Mutations in a minibinder against FliW

The starting design is a 63-residue minibinder, with three helices and a short terminal strand, modelled on the flagellar assembly factor FliW from Planctomycetota. All structures and binding effects here are computed, not measured.

Target sequence: MKLKTTRFGDVEVLESDEILFPSGLIGIEQCTRWVLLADALNPALGWLQSVDRGELAMAVVSPRRFVSDYRVRVSSRETAAIGLESSADAQVLVLLSKGNDGLVVNLKAPLVIHLSKRLGRQVIAKDDHAVQYVLGATVPFRRSA

Starting design: MKKEYSKEELIAMIQEAIEREDKRLDDEELKEYIKKYFKALSLEEFREKFGDVLEENGLDIEN

The predicted pose of the binder on its target:
């Protein structure tokens, strides 16, 4: 199918590429259908694009690529909502955004996605994780031409 | 493409991608960019690109 997006224009997706978040995301609970888009220029960056609202896309990364000892404790009640019985069956992602001091990730409210069931849930970690964890101080790579 | 990047390299690449997204492109340039650089992935393909998040020791399920 052709997905019309504000950020990426028209994107070809398969119906089997959809990930269902039955409860949506925090603050946009009505958006339940999502796809992951790869950024070919950035091997660590993905985009969680809403199928329901073409203007909504969230940057995502794997938190353990940047915080190698990251652990997240979640209730079995929340994981049962997506049929997750073993952590080995899940992909954990975190939302990434621009902050005042560089790129930040929300380590407190990760996305937990069941790999084979294609069901996801944004959960609140029991740990004392930061909502705005800075990945690096100042990113020196941005330069005017 | 090398499969191993330092954390600093990944952060710089992500920041460049975020900053490029803020730029305005005309419709034809946007269409060519999308065809070249953005593709829906299966979860399996996404996992391959993002590394080893599937290790059990990162997610703890509690009663």
């Amino acid at each position: 199918m052709k997905l019309k997006t504000t950020r990426f224009g028209d994107v070809e997706v398969l119906e089997s590429d959809e990930i269902l978040f039955p409860s949506g995301l925090i603050g946009i609970e009505q958006c339940t259908r999502w796809v992951l888009l790869a950024d070919a220029l950035n091997p660590a960056l993905g985009w969680l694009q809403s199928v329901d609202r073409g203007e909504l896309a969230m940057a995502v990364v794997s938190p353990r690529r940047f915080v190698s000892d990251y652990r997240v404790r979640v209730s079995s009640r929340e994981t049962a909502a997506i049929g997750l019985e073993s952590s080995a069956d899940a992909q954990v992602l975190v939302l990434l955004s621009k902050g005042n001091d560089g790129l930040v990730v929300n380590l407190k409210a990760p996305l937990v996605i069941h790999l084979s069931k294609r069901l996801g849930r944004q959960v609140i970690a029991k740990d004392d994780h930061a909502v705005q964890y800075v990945l690096g101080a100042t990113v020196p790579f941005r330069r005017s031409a | 493409m090398k499969k191993e990047y330092s954390k600093e390299e990944l952060i710089a690449m992500i920041q460049e991608a975020i900053e490029r997204e803020d730029k305005r492109l005309d419709d034809e340039e946007l269409k060519e960019y999308i065809k070249k650089y953005f593709k829906a992935l299966s979860l399996e393909e996404f996992r391959e690109k993002f590394g080893d998040v599937l290790e059990e020791n990162g997610l703890d399920i509690e009663n």

The binder's first helix lies against target Phe66, Trp47, Leu96 and Leu103. The end of its second helix and the following loop pair with the target backbone between Leu36 and Ala40, and its third helix covers target Leu36, Leu93 and Leu115. Its strand runs alongside target Val72 to Ser76. Every mutation is made in the binder, on the best design so far, called the working design.

1. Glutamate 19 goes to arginine, asparagine 57 to alanine and glutamate 62 to glutamine. Only Glu62, on the strand, is well engaged, forming salt bridges with target Arg73 and Lys126. Predicted binding is about the same, and the starting design stays. Gln62 loses the bridges but keeps the backbone pairing, suggesting that the charge is dispensable.

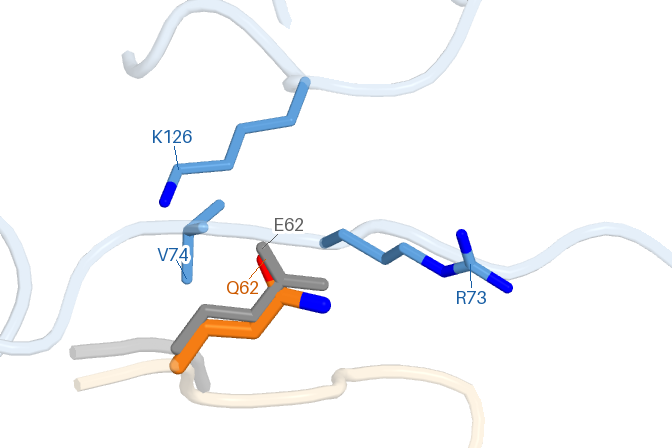
Glutamate 62 to glutamine near target Arg73, Val74 and Lys126, with the old side chain gray, the new one orange and target residues blue. Only one of the repeated predictions is pictured each time, with dashes for its possible hydrogen bonds; the discussion ignores those that don't recur across predictions.

2. In the first helix, isoleucine 11 goes to lysine and alanine 17 to leucine. Ile11 rests on target Phe66 and Leu135, while Ala17 only grazes the target. The pair is expected to hurt and is dropped. The variant cannot be placed reliably, so its contacts are unknown; a charge on a nonpolar patch or crowding at position 17 could be responsible.

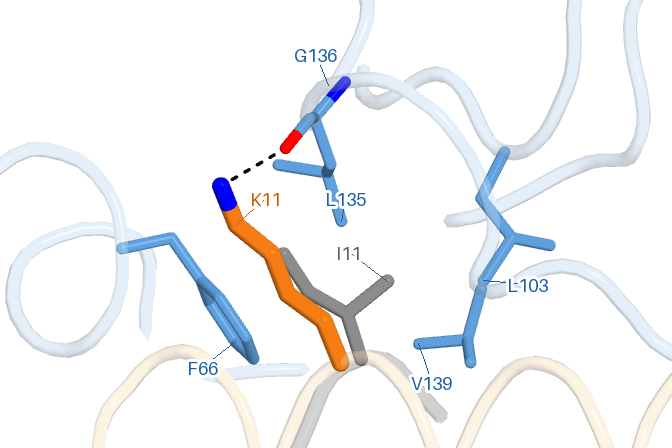
Isoleucine 11 to lysine near target Phe66, Leu103 and Leu135.

3. Glutamate 56, a loop residue that brushes target Arg71, goes to lysine. Predicted affinity holds level, and the mutation is not kept. Lys56 hydrogen bonds to target Arg64 through its backbone, an interaction that does not call for lysine.

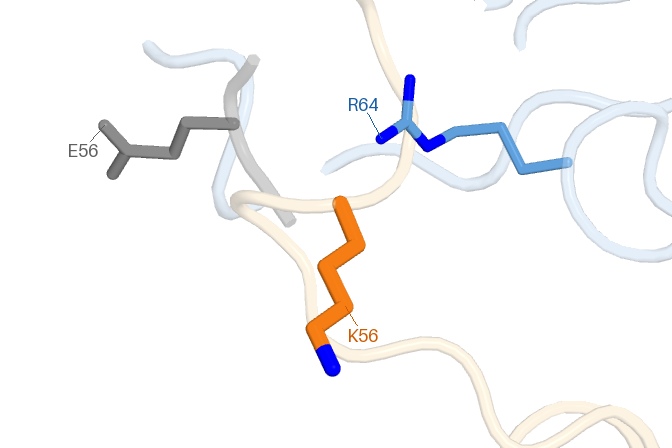
Glutamate 56 to lysine near target Arg64, with the old binder laid onto the new pose.

4. Asparagine 57 goes to tyrosine, at a loop position in faint contact with target Arg64. There is no clear predicted change, so asparagine stays. The ring only skims target Arg64 and Arg71, apparently finding nowhere to bury itself.

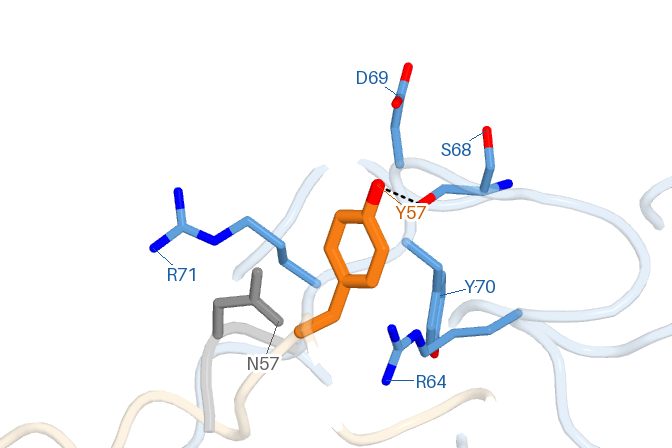
Asparagine 57 to tyrosine near target Arg64, Tyr70 and Arg71.

5. Phenylalanine 46, which sits on target Leu36 and Leu93 from the third helix, goes to tryptophan. The variant is a similar predicted binder and is set aside. Trp46 keeps Leu36 but loses Leu93, so the larger ring seems to add no useful packing.

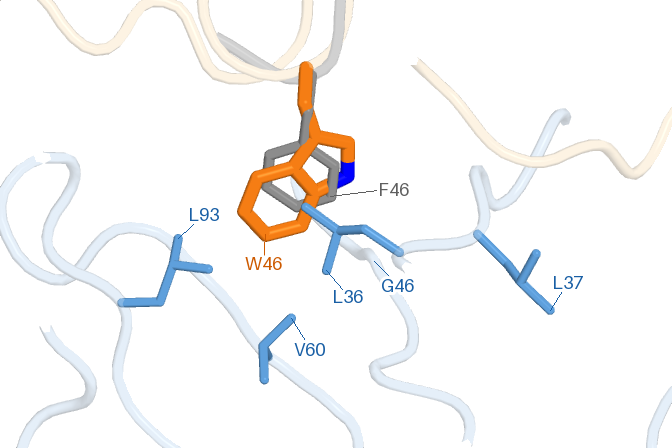
Phenylalanine 46 to tryptophan near target Leu36, Gly46 and Leu93.

6. In the second helix, lysine 36 goes to tryptophan and tyrosine 37 to histidine. Lys36 has no stable partner, while Tyr37 lies against target Ala40 and Leu41. Predicted binding hardly moves, and neither is kept. Trp36 stays unengaged. His37 retains the Leu41 contact and a backbone hydrogen bond to Ala40, which may be enough here.

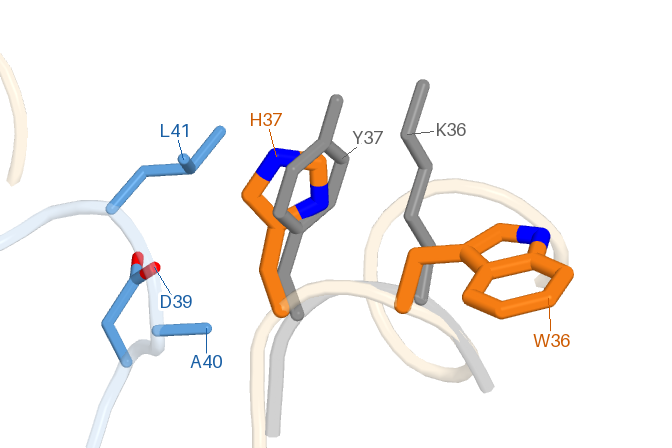
Tyrosine 37 to histidine and lysine 36 to tryptophan, with target Asp39, Ala40 and Leu41.

7. Valine 53, a loop residue with no lasting target contact, goes to leucine. The prediction is neutral and the working design stands. The longer side chain reaches target Arg65, but touching a flexible, charged residue probably offers little.

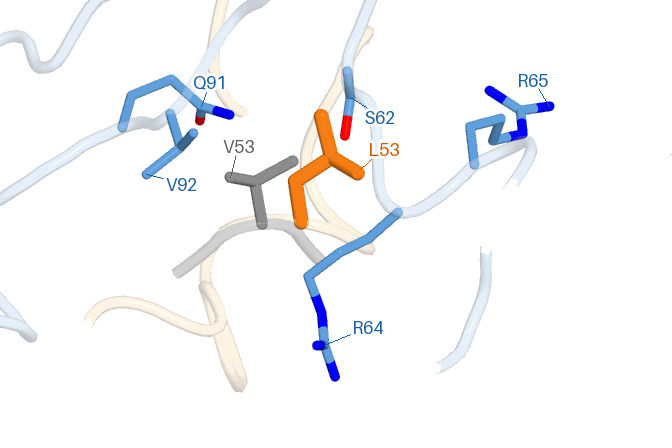
Valine 53 to leucine near target Ser62, Arg64 and Arg65.

8. Aspartate 60 goes to glutamate. This strand residue forms a salt bridge with target Arg71 and backbone bonds with target Val72 and Val74. Binding is predicted to stay much the same, and aspartate remains. Glu60 preserves these interactions, so either length of acid appears to serve.

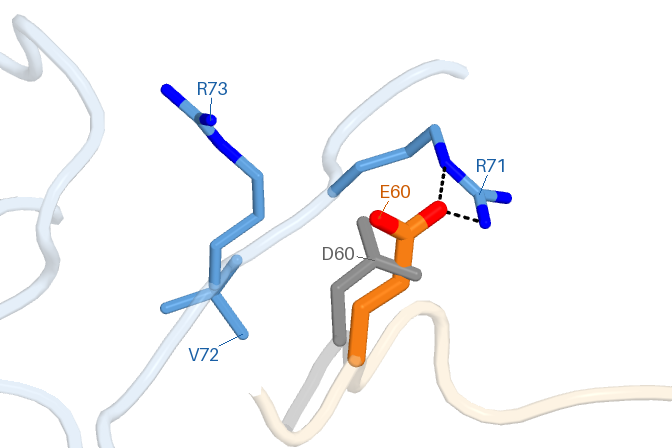
Aspartate 60 to glutamate near target Arg71, Val72 and Arg73.

9. Isoleucine 18 goes to threonine, glutamate 19 to lysine and leucine 59 to glutamate. Ile18 meets target Trp47, Leu96 and Lys98, Glu19 is free, and Leu59 nestles among target Val72, Val74 and Val112. The result is a predicted loss, and the set is dropped. No dependable bound structure emerges. An acid among valines is a plausible cause, although a smaller, more polar residue 18 could also contribute.

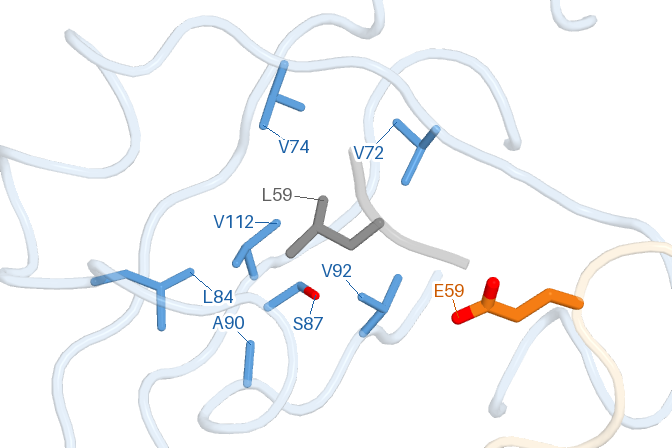
Leucine 59 to glutamate near target Val72, Val74 and Val112, with the variant laid onto the earlier design's pose.

10. Leucine 59, in that same cluster of target valines, goes to methionine. Predicted affinity is essentially unchanged, so leucine stays. Met59 holds the valine contacts and adds target Val92, consistent with a pocket that accepts different nonpolar shapes.

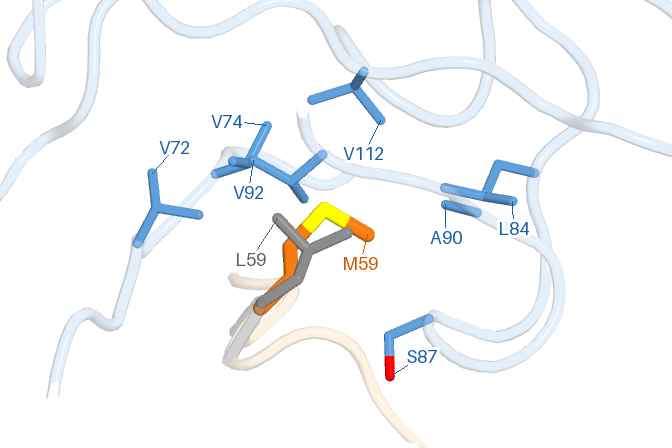
Leucine 59 to methionine near target Val72, Val74, Val92 and Val112.

11. Isoleucine 34 goes to phenylalanine in the second helix, and phenylalanine 38 to isoleucine in the next loop. Both old residues touch target Phe8, and Phe38 also meets target Asp39 and Trp47. Predicted affinity rises, and both mutations enter the working design. Ile38 fits against target Phe8, Leu37 and Asp39, while Phe34 has no steady contact in this model. The branched side chain may suit the site better, but neither mutation is tested alone.

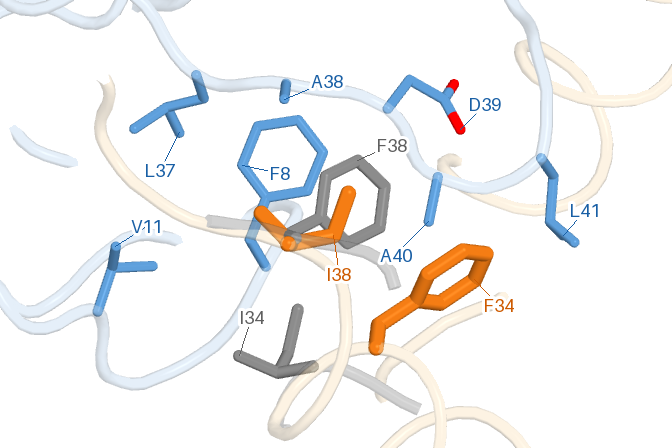
Phenylalanine 38 to isoleucine and isoleucine 34 to phenylalanine, with target Phe8, Leu37 and Asp39.

12. Phenylalanine 50 goes to tyrosine, glutamate 56 to aspartate and asparagine 63 to aspartate. Phe50, in the third helix, covers target Ala38 and Pro43 to Leu45; Glu56 pairs with target Arg71, and the Asn63 backbone with target Lys126. The set makes little predicted difference and is not kept. Tyr50 hydrogen bonds to the Leu45 backbone, Asp56 keeps its salt bridge and Asp63 loses its bond, so small effects may cancel.

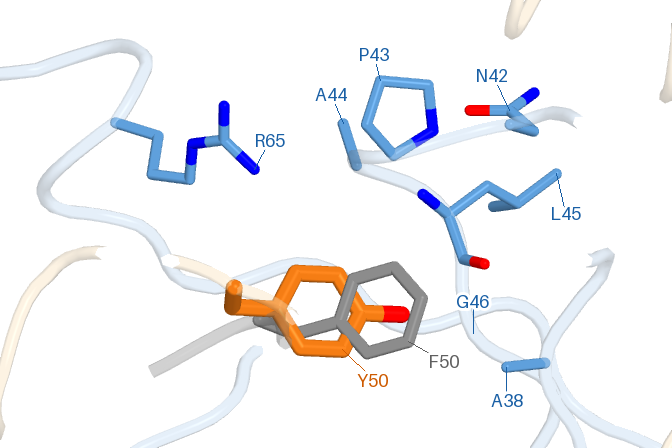
Phenylalanine 50 to tyrosine near target Pro43, Ala44 and Leu45.

13. Phenylalanine 46, now against target Leu36, Gly46 and Leu93, goes to valine. This is predicted to strengthen binding and is carried forward. Val46 touches target Leu36 and Leu115, and binder Lys49 gains hydrogen bonds to the target backbone at Asn42, Pro43 and Leu45. Since tryptophan here changes little, removing the ring may let the helix settle in a way neither aromatic allows.

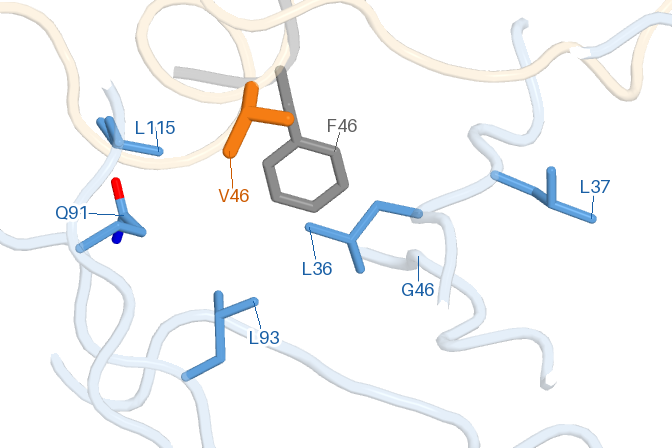
Phenylalanine 46 to valine near target Leu36, Leu93 and Leu115.

14. In the third helix, leucine 43 goes to phenylalanine and phenylalanine 50 to serine. Leu43 touches target Leu115 and Ser116, and Phe50 spans a patch including target Leu45 and Leu93. Predicted affinity falls sharply, and both are discarded. Phe43 keeps the same partners, whereas Ser50 trades packing for hydrogen bonds to target Ser62 and Gln91. Lost nonpolar cover is the likelier cause, though it is not isolated.

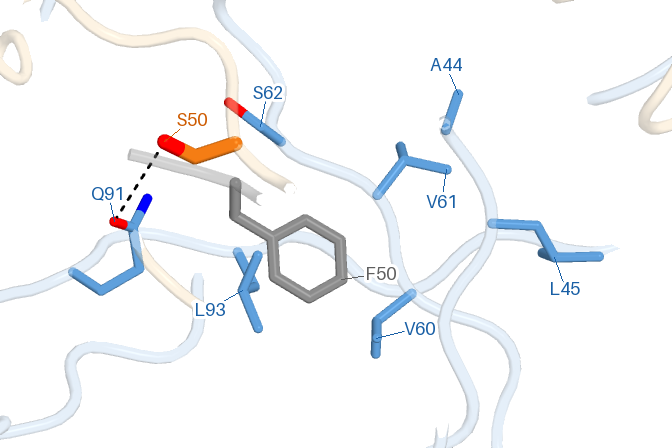
Phenylalanine 50 to serine near target Leu45, Ser62, Gln91 and Leu93.

15. Isoleucine 14 goes to tyrosine and glutamate 62 to arginine. Ile14, in the first helix, sits among target Leu45, Phe66, Leu96 and Leu103; Glu62 bridges target Arg73 and Lys126. The variant is a much poorer predicted binder and is dropped. Tyr14 puts a large, polar-tipped ring in a hydrophobic site, and Arg62 brings positive charge beside Arg73. Either could be costly. Lost salt bridges alone seem insufficient, given the tolerance of glutamine in trial 1.

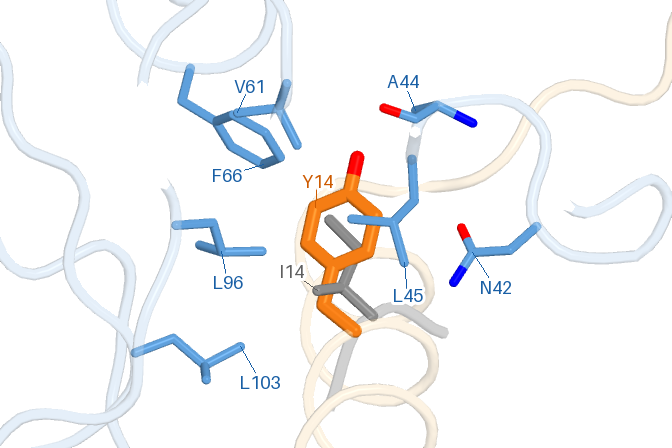
Isoleucine 14 to tyrosine near target Leu45, Phe66, Leu96 and Leu103.

16. Alanine 17 goes to valine, aspartate 27 to glutamate and glycine 58 to asparagine. Ala17 grazes target Asn42 and Leu45, Asp27 is unengaged, and Gly58, just before the strand, bonds to the backbone of target Val72. Together they bring a predicted gain and are kept. Val17 now rests on Leu45, Glu27 stays free, and Asn58 keeps the backbone bond while reaching target Arg64 and Val92. Filling space at 17 or 58 may explain this.

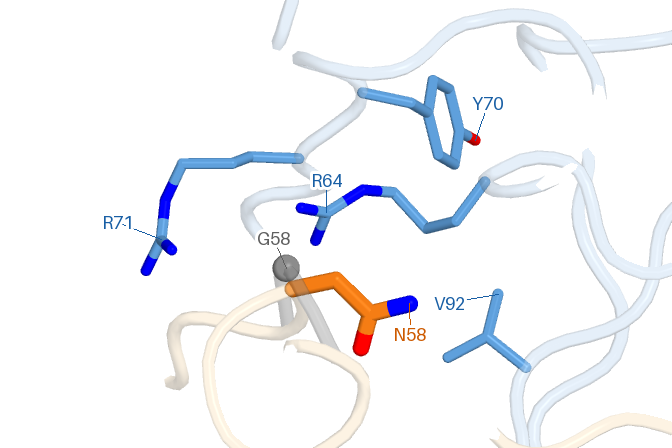
Glycine 58 to asparagine near target Arg64, Arg71 and Val92.

17. In the third helix, arginine 47 goes to methionine, phenylalanine 50 to valine and glycine 51 to serine. Arg47 bonds to the target backbone at Ala88 and Ala90, Phe50 contacts target Gly46, Ser62 and Leu93, and Gly51 scarcely reaches the target. The set is expected to help and joins the working design. Met47 spreads over target Leu36, Gln91, Leu93, Ile113 and Leu115, Val50 meets target Val61, and Ser51 stays marginal. Methionine may take over nonpolar cover from the lost ring, but the contributions cannot be separated.

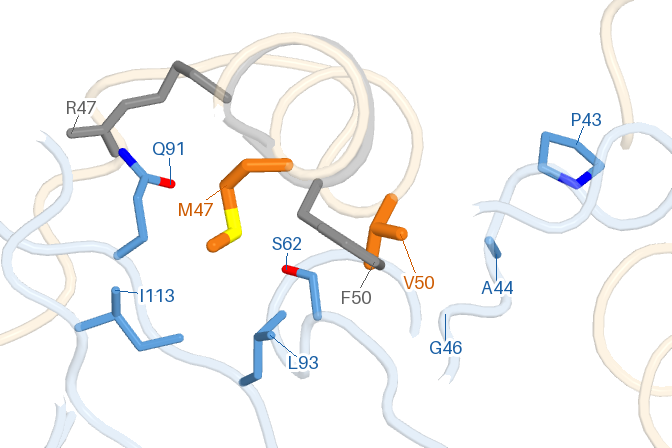
Phenylalanine 50 to valine and arginine 47 to methionine, with target Ser62, Gln91, Leu93 and Ile113.

18. Isoleucine 18 goes to phenylalanine, leucine 30 to tyrosine and lysine 49 to tyrosine. Ile18 lies on target Trp47, Leu96 and Leu103, Leu30 has no stable partner, and Lys49 rests on target Ala38. A large predicted loss follows, and none is kept. Phe18 loses Trp47 and touches target Lys98, Tyr30 brushes target Asp39, and Tyr49 adds contacts with target Asp39 and Pro43. One or more of the rings may disturb the fit.

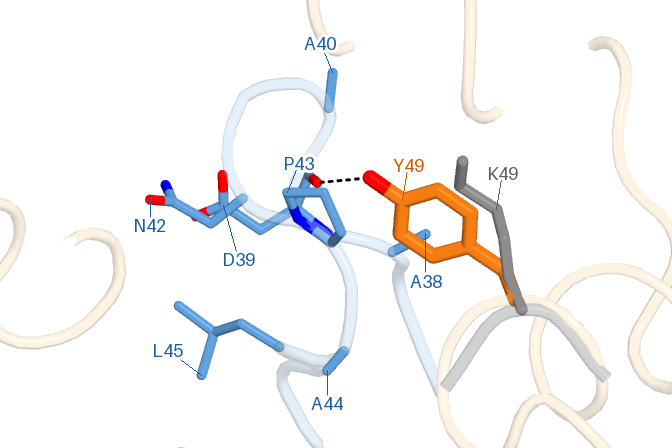
Lysine 49 to tyrosine near target Ala38, Asp39 and Pro43.

19. Isoleucine 18, on target Trp47, Leu96 and Leu103, goes to phenylalanine alone. This is predicted to weaken binding greatly, so isoleucine stays. The ring keeps those partners and adds target Ala59, Ser97 and Lys98, but binder Glu19 and Asp22 lose hold of Lys98, and binder Ile14 loses its backbone bond to target Asn42. The extra bulk probably displaces the helix, and could by itself account for trial 18.

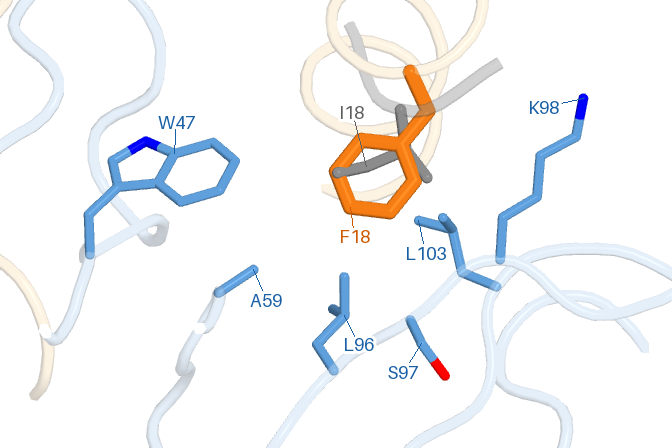
Isoleucine 18 to phenylalanine near target Trp47, Leu96, Lys98 and Leu103.

The best design is the one from trial 17, which also carries the mutations of trials 11, 13 and 16. It is a far better predicted binder than the start, and its interface is modelled with confidence.

Final design: MKKEYSKEELIAMIQEVIEREDKRLDEEELKEYFKKYIKALSLEEVMEKVSDVLEENNLDIEN

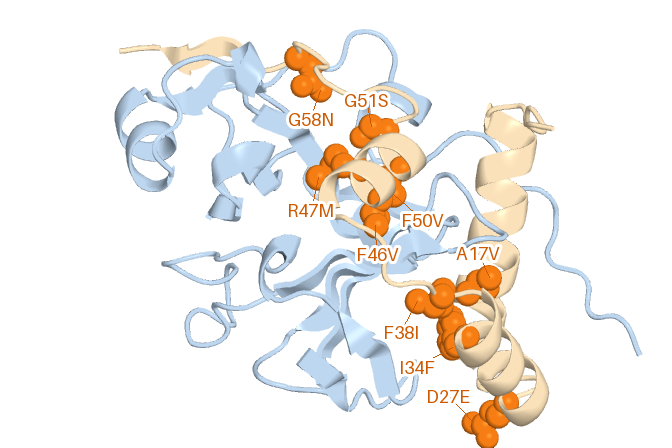
The final complex, with the target pale blue, the binder pale orange and side chains that differ from the start as orange spheres.

Against FliW, the predictions favor moderately sized nonpolar side chains supported by backbone pairing. In the first helix, binder Ile11, Ile14 and Ile18 cover the surface around target Phe66, Trp47, Leu96 and Leu103. Binder Ile38, introduced with Phe34, suits the site at target Phe8. In the third helix, valine is favored over an aromatic at 46, and Met47 with Val50 and Ser51 serves the patch around target Leu36, Leu93 and Leu115. Binder Val17 and Asn58 are likewise favored only as part of a set. The strand pairs with target Val72 to Ser76, with leucine or methionine at binder position 59, either acid at 60, and glutamate or glutamine at 62.

The clearest thing to avoid is phenylalanine at binder position 18, despite its added contacts. With less certainty, because the mutations come in groups, the predictions also disfavor charge at 11 or 59, tyrosine at 14, serine at 50, and arginine at 62 beside target Arg73.